The target is a protein called Regulator, or possibly one domain of it.

Target sequence: MARILIADDDPDYLDAFIGGMTALGHEVEGVLTGVEAVDRVGETSFDVVFLDVVMKGGGAISLLHEIRKTHPDLPIIVISGRTELIDSPVFREGMGFSQARIRKTASLSQMNSLVQSILG

Starting nanobody (VHH), numbered sequentially along the chain: QVQLQESGGGLVQAGGSLRLSCAASGSLASMLSPGWYRQAPGKQRELVAAIGPGDSLKYANSVKGRFTISRDNAANTVYLQMNSLKPEDTAVYYCNVEERISDDIVRMYWGQGTQVTVSS

Co-folded model of the target and the binder:
Amino acid sequence: MARILIADDDPDYLDAFIGGMTALGHEVEGVLTGVEAVDRVGETSFDVVFLDVVMKGGGAISLLHEIRKTHPDLPIIVISGRTELIDSPVFREGMGFSQARIRKTASLSQMNSLVQSILG
Amino acid sequence: QVQLQESGGGLVQAGGSLRLSCAASGSLASMLSPGWYRQAPGKQRELVAAIGPGDSLKYANSVKGRFTISRDNAANTVYLQMNSLKPEDTAVYYCNVEERISDDIVRMYWGQGTQVTVSS
């Protein structure tokens, strides 16, 4: 069981993610914006954070840097609805210290296995 | 479960050289996009050097001509040769490799870091 934050501006994706990961025994919280994600990380202890690449108020690159100021070791998984970004070397330059990159088409089973691998 | 171990850091005088190694252990099928990052006290982690698709090489402007990244695929090891070291190169150096888990997931592995200190 992990305490998970997901930040994504697609409410349908958030609902599906929350429902699926909660059913697997995780505690899951969703937020729609980067500002909310930073606020929640500062208020509550999470085991892993999922960040959407593109959101209102900033995407995964700026949010990762902001979170790292106060949580240098918090595992971060980056999500993209854009297939090209998961494979992009330029994306790698901006996403230092993230633990994985995933497409939104990843299955629940794959995401759960990824969380378990990252948390050891 | 893949683990990365950096070695070769230490104290060196300005103008000197060090060679960092990063050995991957565990069930890593192949090293994708190996790279080195560094983080100085109070600064954000920055990309230093990476090997990308087609063995393309990328270097931070501050290290071009002084640092050389290379790899030994048979040993699952990546290297950073650092010449003409300057006090500004003082940082913790982290290696990073990627593994494609599926069409939807790229896992990123990070070492725990090795300290490089360059005295004047």

All structures and outcomes here are computed predictions, not measurements, and real binding may differ.

## Mutant 1: positions 105 and 107

The starting nanobody, the first parent, takes two swaps in its CDR3 loop: I to V at position 105 and R to Y at position 107. I105 rests against target I102, A106, Q110 and L114, while R107 touches target I118 and hydrogen-bonds to the Q99 backbone. Predicted binding moves sharply downward, and neither swap is kept.

V105 reaches only target I102 and Q110, and Y107 lies against L114 and S117. Reduced hydrophobic contact and the lost hydrogen bond could both contribute.

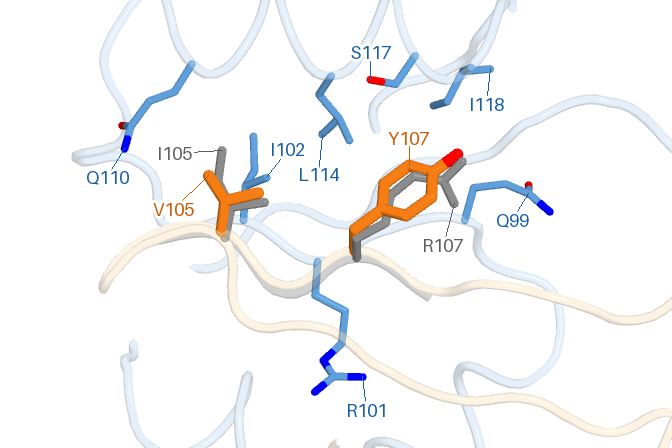
I to V at position 105 and R to Y at position 107, with old side chains gray, new ones orange and target residues, including I102, L114 and I118, blue. Here and below, any dashes link polar atoms that lie close in one sampled model; the text goes by what most predictions agree on, which may be fewer bonds.

## Mutant 2: positions 98 and 108

The swaps are E to Y at position 98 and M to H at position 108. E98 forms salt bridges with target R92 and R101, and M108 lies along target S98 to R101, pairing backbones with Q99. In this model, the binder appears no better or worse, so the parent stays.

Y98 hydrogen-bonds to target R92, and H108 to S98. These bonds may offset the loss of salt bridges from binder positions 98 and 100.

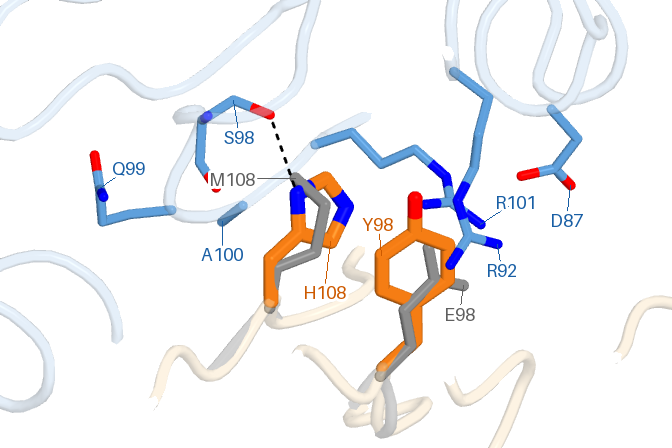
E to Y at position 98 and M to H at position 108, beside target R92, S98 and R101.

## Mutant 3: positions 98 and 100

E to L at position 98 comes with R to V at position 100. The old residues form salt bridges, E98 with target R92 and R101, and R100 with target D87. Predicted affinity stays about where it was, and the parent is unchanged.

L98 only grazes target I86, F91 and R92, and V100 makes no lasting contact. The bridges seem dispensable, perhaps because water competes for these charges.

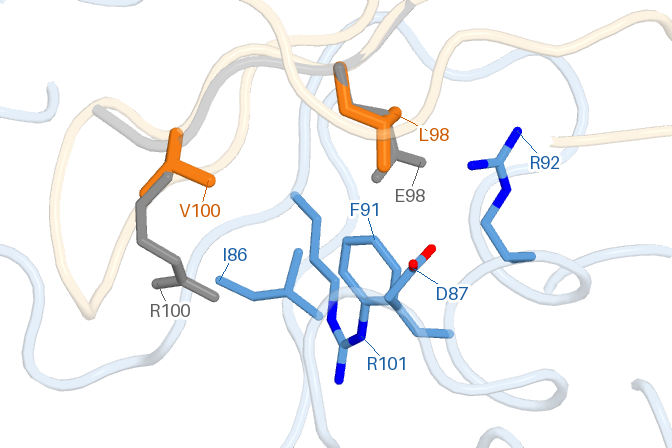
E to L at position 98 and R to V at position 100, near target D87, R92 and R101.

## Mutant 4: positions 98 and 107

E to T at position 98 replaces the partner of target R92 and R101, and R to L at position 107 replaces that of target Q99 and I118. The modelled complex binds far less tightly than the parent and is set aside.

The binder cannot be placed reliably, so contacts offer no explanation. Since position 98 tolerates other swaps, suspicion falls on the loss of R107.

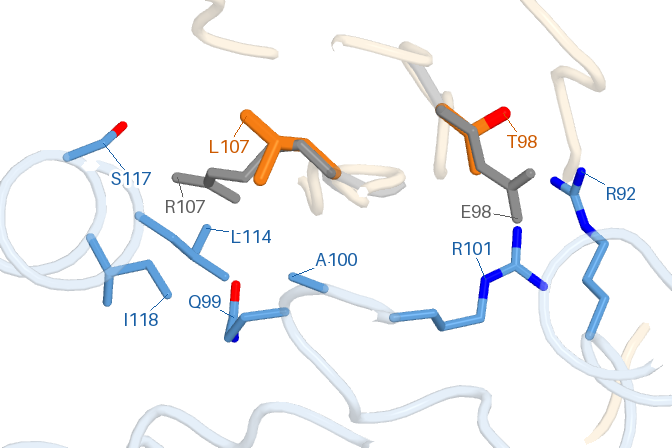
E to T at position 98 and R to L at position 107, with target R92, Q99, R101 and I118.

## Mutant 5: positions 58 and 104

This mutant has K to W at position 58, in CDR2, and D to Y at position 104. K58 forms a salt bridge with target E93; D104 forms one with target R103 and hydrogen-bonds to T105 and A106. The target is expected to be bound about as well as by the parent, which stays.

W58 leans on target E93, while Y104 keeps the backbone pairing with target R103 and still touches T105 and A106. Aromatic contact may compensate for the lost polar bonds.

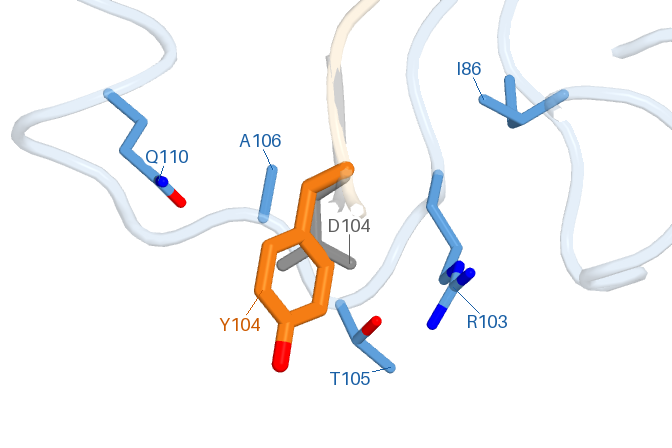
D to Y at position 104, beside target R103, T105 and A106.

## Mutant 6: positions 106 and 108

The swaps are V to I at position 106 and M to L at position 108. V106 touches target I86 and R101, and M108 covers target S98 to R101. Predicted binding moves upward, and this mutant becomes the parent.

I106 sits against target I86, and L108 against S98, Q99 and A100. Backbone pairing with target R101 and Q99 persists. With no new partners, a better hydrophobic fit is plausible, though neither swap can be credited alone.

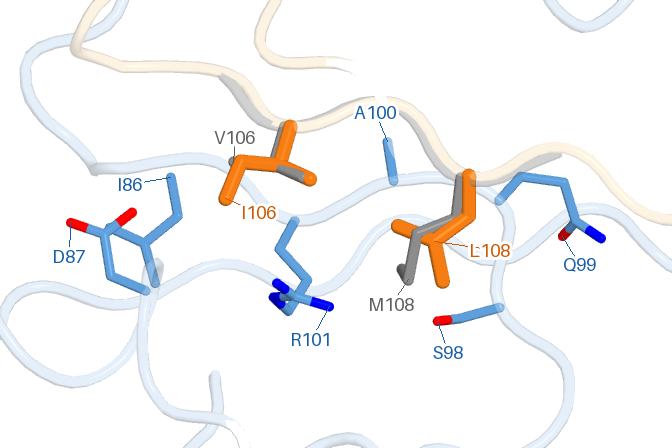
V to I at position 106 and M to L at position 108, against target I86 and S98 to R101.

## Mutant 7: positions 102 and 106

S to R at position 102 accompanies I to V at position 106. S102 hydrogen-bonds to target Q110, and I106 touches target I86. In this model, the pair appears to leave the binder much worse at binding, and is dropped.

R102 hardly meets target Q110, and V106 touches target R101 instead of I86. Valine merely restores the starting residue, so losing the serine's bond probably adds to the cost.

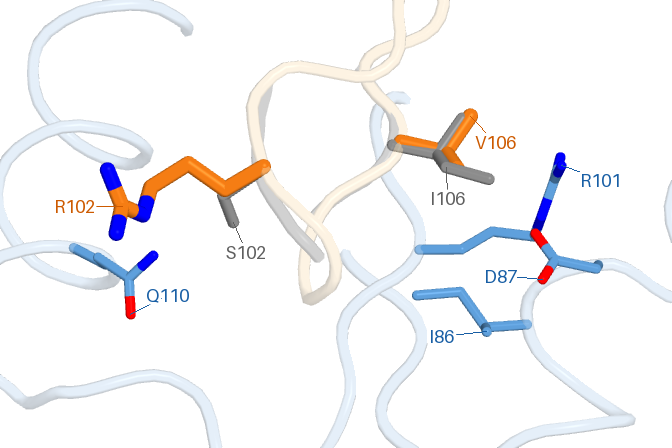
S to R at position 102 and I to V at position 106, with target I86, R101 and Q110.

## Mutant 8: positions 34 and 103

Here the swaps are P to L at position 34, in CDR1, and D to R at position 103. P34 only brushes target R92, as D103 does target R103. Predicted affinity rises, and both swaps pass into the new parent.

L34 has no stable contact, and binder R103 sits near target R103, normally an unfavorable pairing. Elsewhere, binder Q1 gains a hydrogen bond to target S117, while binder Y37 and K58 lose contacts with R92 and E93. These changes do not clearly explain the gain.

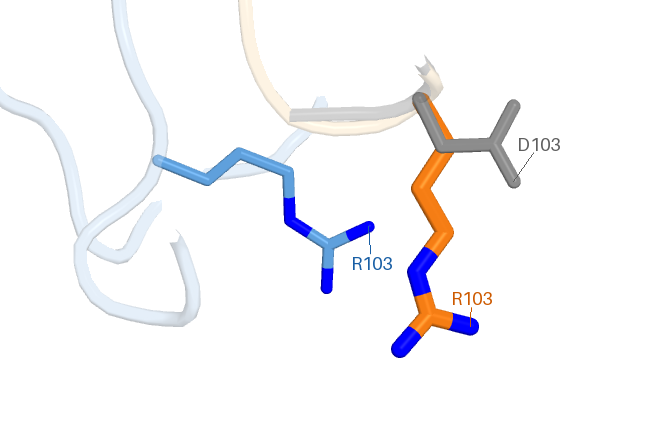
D to R at binder position 103, beside target R103.

## Mutant 9: positions 100 and 102

R to G at position 100 and S to F at position 102 replace the residues bonded to target D87 and Q110, respectively. The modelled complex binds less tightly than the parent, which is retained.

G100 loses the salt bridge, and F102 touches target Q110 without a hydrogen bond. Mutant 3 tolerates losing that bridge, which points to position 102, although glycine may also loosen the loop.

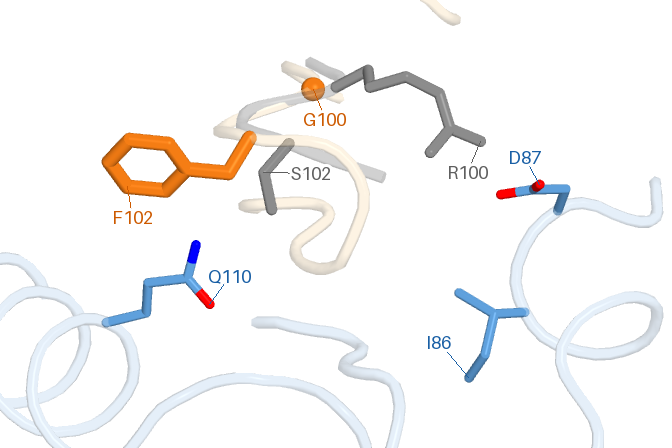
R to G at position 100 and S to F at position 102, near target D87 and Q110.

## Mutant 10: positions 33 and 105

The swaps are S to R at position 33 and I to P at position 105. In this parent S33 has no regular partner, while I105 touches target I102, Q110 and L114. The target is expected to be bound far worse, so both are discarded.

R33 brings positive charge against target R92. P105 still touches target I102 and L114, but both it and binder S102 lose Q110. Charge repulsion or proline's constraint on the backbone could be responsible.

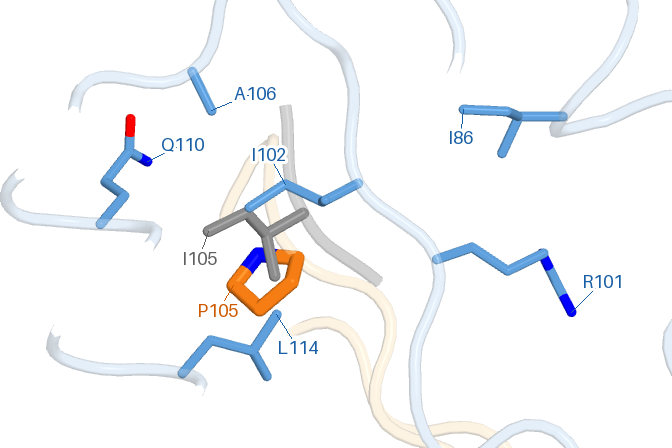
I to P at position 105, among target I102, Q110 and L114.

## Mutant 11: positions 106 and 107

I to N at position 106 is paired with R to Y at position 107. I106 rests on target I86, and R107 on target I118. Computed binding heads steeply downward, leaving the parent in place.

N106 trades target I86 for a hydrogen bond to D87. Y107 moves onto target L114, which binder I105 no longer touches. The new polar bond apparently cannot make up for the disturbed hydrophobic contacts.

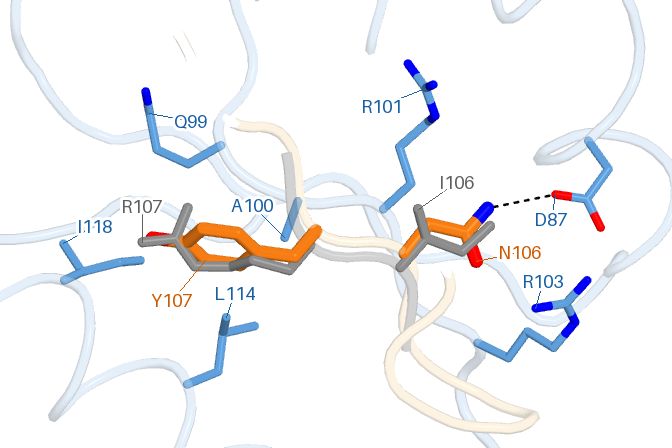
I to N at position 106 and R to Y at position 107, with target D87, L114 and I118.

## Mutant 12: positions 53 and 100

This mutant carries P to T at position 53 and R to E at position 100. P53 makes no consistent contact, and R100 pairs with target D87. In this model, binding appears neither better nor worse, and the parent stays.

Neither new residue engages the target. Tolerance of a charge reversal again suggests that the bridge to target D87 contributes little.

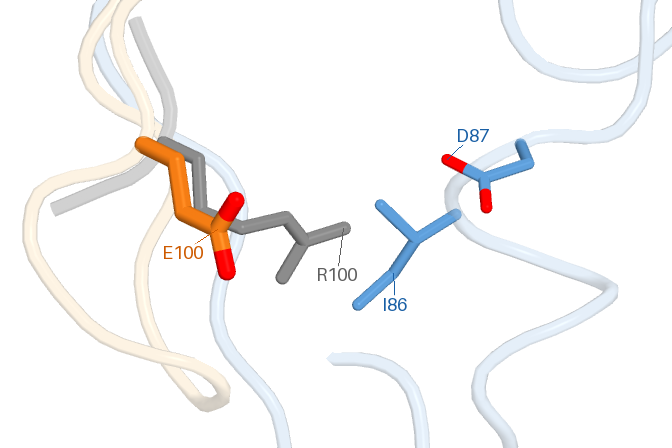
R to E at position 100, near target I86 and D87.

## Mutant 13: positions 53 and 103

P to S at position 53 comes with R to E at position 103. P53 lacks a steady partner, and binder R103 lies near the like charge of target R103. Predicted affinity holds roughly level, and the swaps are not kept.

S53 remains unengaged, while E103 forms a salt bridge and a backbone hydrogen bond with target R103. Turning repulsion into attraction brings no evident benefit, so charge here probably matters little.

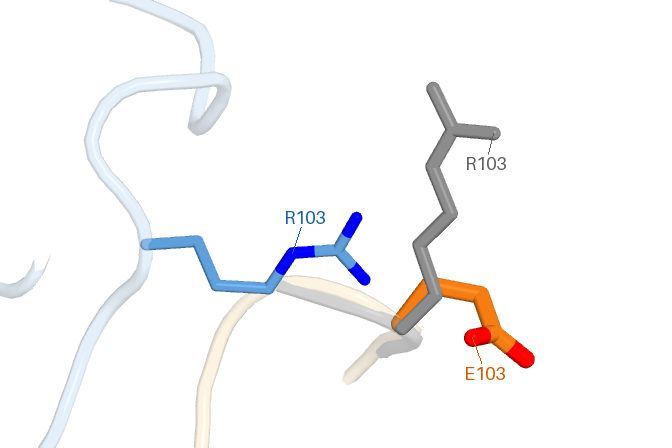
R to E at binder position 103, beside target R103.

## Mutant 14: positions 50 and 107

The swaps are A to E at position 50 and R to Y at position 107. A50 has no lasting contact, and R107 lies against target I118. The modelled complex is much less tightly bound than the parent's, and the mutant is dropped.

E50 gains a salt bridge with target R92. Y107 again leaves target I118 for L114, and binder I105 loses L114. The recurring pattern implicates tyrosine, though a cost from E50 cannot be excluded.

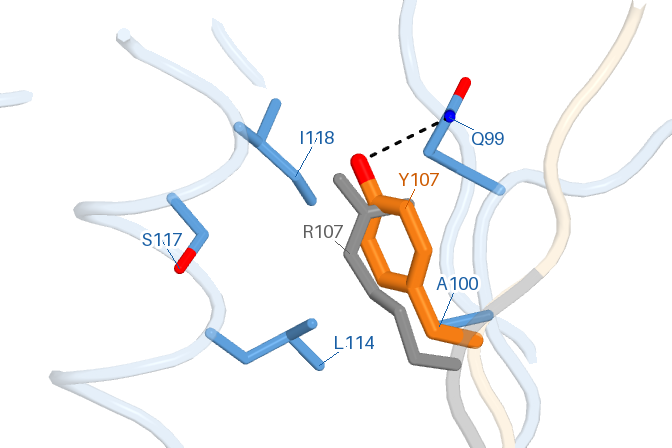
R to Y at position 107, with target L114, S117 and I118.

## Mutant 15: positions 103 and 108

R to E at position 103 now accompanies L to I at position 108. Binder R103 neighbors target R103, and L108 runs along target S98 to R101. The target is predicted to be bound about as well as by the parent, which carries on.

E103 only skims target R103. I108 loses target S98 and R101 but holds Q99 and A100, including the backbone pairing, which may be enough here.

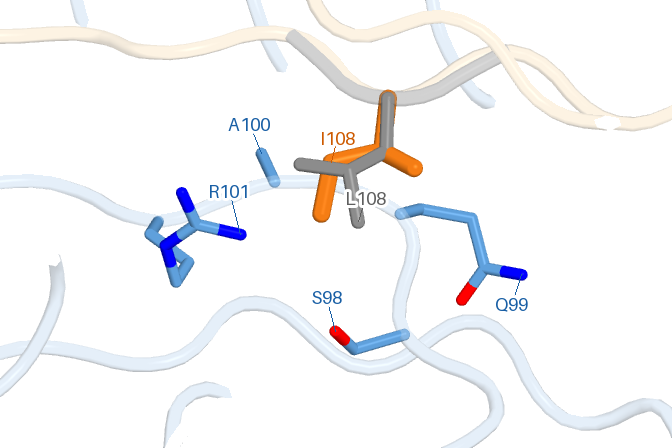
L to I at position 108, along target S98 to R101.

## Mutant 16: positions 100 and 104

R to K at position 100 is combined with D to W at position 104. R100 forms a salt bridge with target D87, and D104 with target R103. Predicted binding moves downward, and neither swap is kept.

Both bridges disappear. W104 keeps its backbone pairing and extends to target Q110, whose hydrogen bond with binder S102 is lost. Mutant 5 tolerates similar losses with tyrosine at 104, so tryptophan's extra bulk, or the two swaps together, may be the cause.

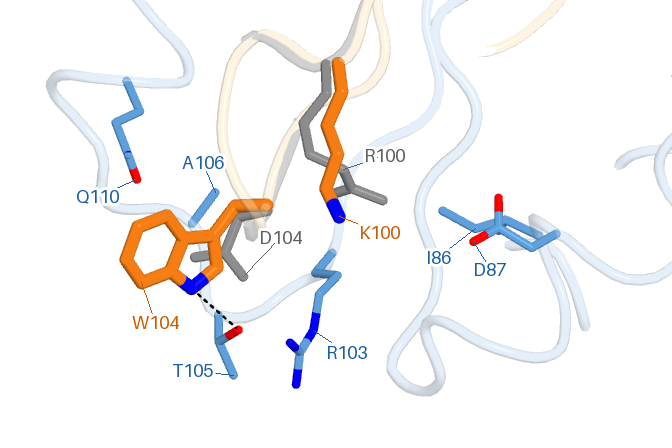
R to K at position 100 and D to W at position 104, near target D87, R103 and Q110.

## Mutant 17: positions 30 and 56

S to N at position 30 and S to T at position 56 alter CDR1 and CDR2 residues that do not consistently touch the target. In this model, the binder appears to bind about equally well, so the parent stays.

Neither replacement finds a partner, as might be expected of mild changes outside the contact surface.

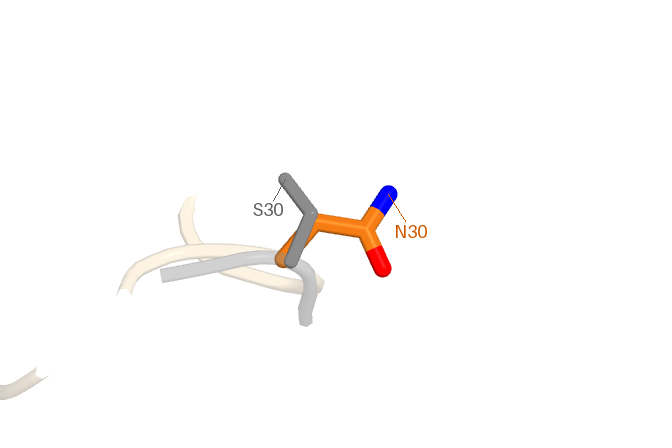
S to N at position 30, with no target residue close enough to draw.

## Mutant 18: positions 102 and 108

The swaps are S to P at position 102 and L to Y at position 108. S102 hydrogen-bonds to target Q110, and L108 covers target S98 to R101. Predicted affinity falls a long way, and the pair is discarded.

P102 bonds to target Q110 through its backbone, while Y108 adds contact with target M95 and a hydrogen bond to R101. The contacts do not explain the fall; strain from proline or crowding by tyrosine is possible.

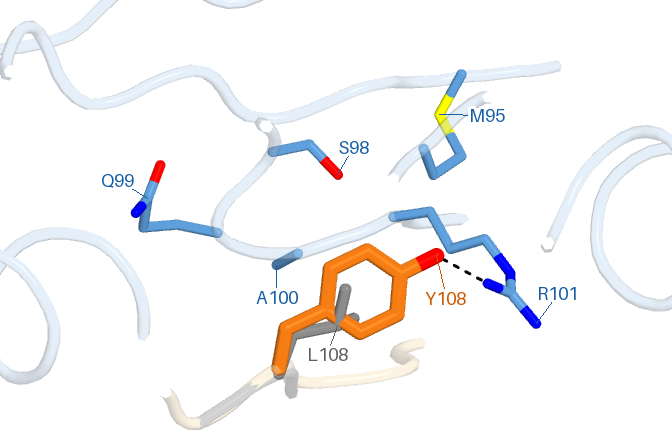
L to Y at position 108, beside target M95 and S98 to R101.

## Mutant 19: positions 100 and 106

R to E at position 100 joins I to S at position 106. R100 pairs with target D87, and I106 rests on target I86. The modelled complex binds far less tightly than the parent, which remains.

The binder shifts position, E100 has no stable partner, and S106 keeps only its backbone pairing with target R101. Since mutant 12 tolerates E100, losing the hydrophobic side chain at 106 is the likelier cause.

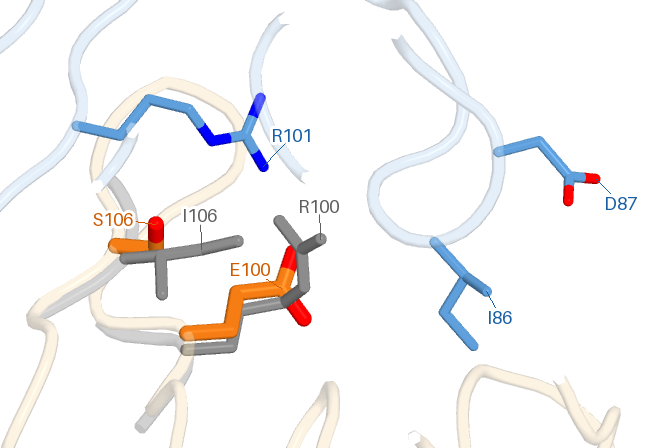
R to E at position 100 and I to S at position 106, with target I86, D87 and R101.

## What the predictions favor

The best design overall is mutant 8, with a confidently modelled interface and far better predicted binding than the start. It carries P to L at position 34, D to R at position 103, V to I at position 106 and M to L at position 108.

Final sequence: QVQLQESGGGLVQAGGSLRLSCAASGSLASMLSLGWYRQAPGKQRELVAAIGPGDSLKYANSVKGRFTISRDNAANTVYLQMNSLKPEDTAVYYCNVEERISRDIIRLYWGQGTQVTVSS

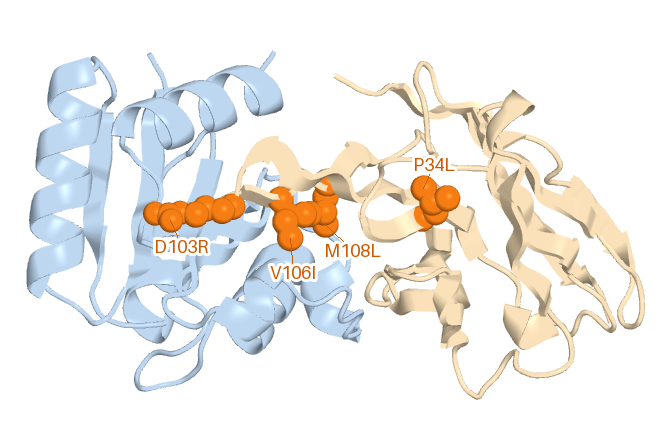
The whole final complex, with the target pale blue, the binder pale orange and side chains that differ from the start as orange spheres.

CDR3 carries the modelled interface, pairing its backbone at positions 104, 106 and 108 with target R103, R101 and Q99. Binder framework residues Y37, R45 and W110 support it around target G96 and F97.

The predictions favor aliphatic side chains along this stretch: isoleucine at 105 against target I102 and L114, isoleucine at 106 against target I86, and leucine or isoleucine at 108. They also favor keeping binder S102 for its bond to target Q110, and R107 against target I118. Position 104 accepts aspartate or tyrosine, while the charges at binder positions 98, 100 and 103 appear negotiable.

The predictions argue against small polar residues at 106, tyrosine or leucine at 107, valine or proline at 105, and bulky residues or proline at 102. Tryptophan at 104 and tyrosine at 108 are also suspect. Because every mutant combines two swaps, each of these single-position preferences remains an inference.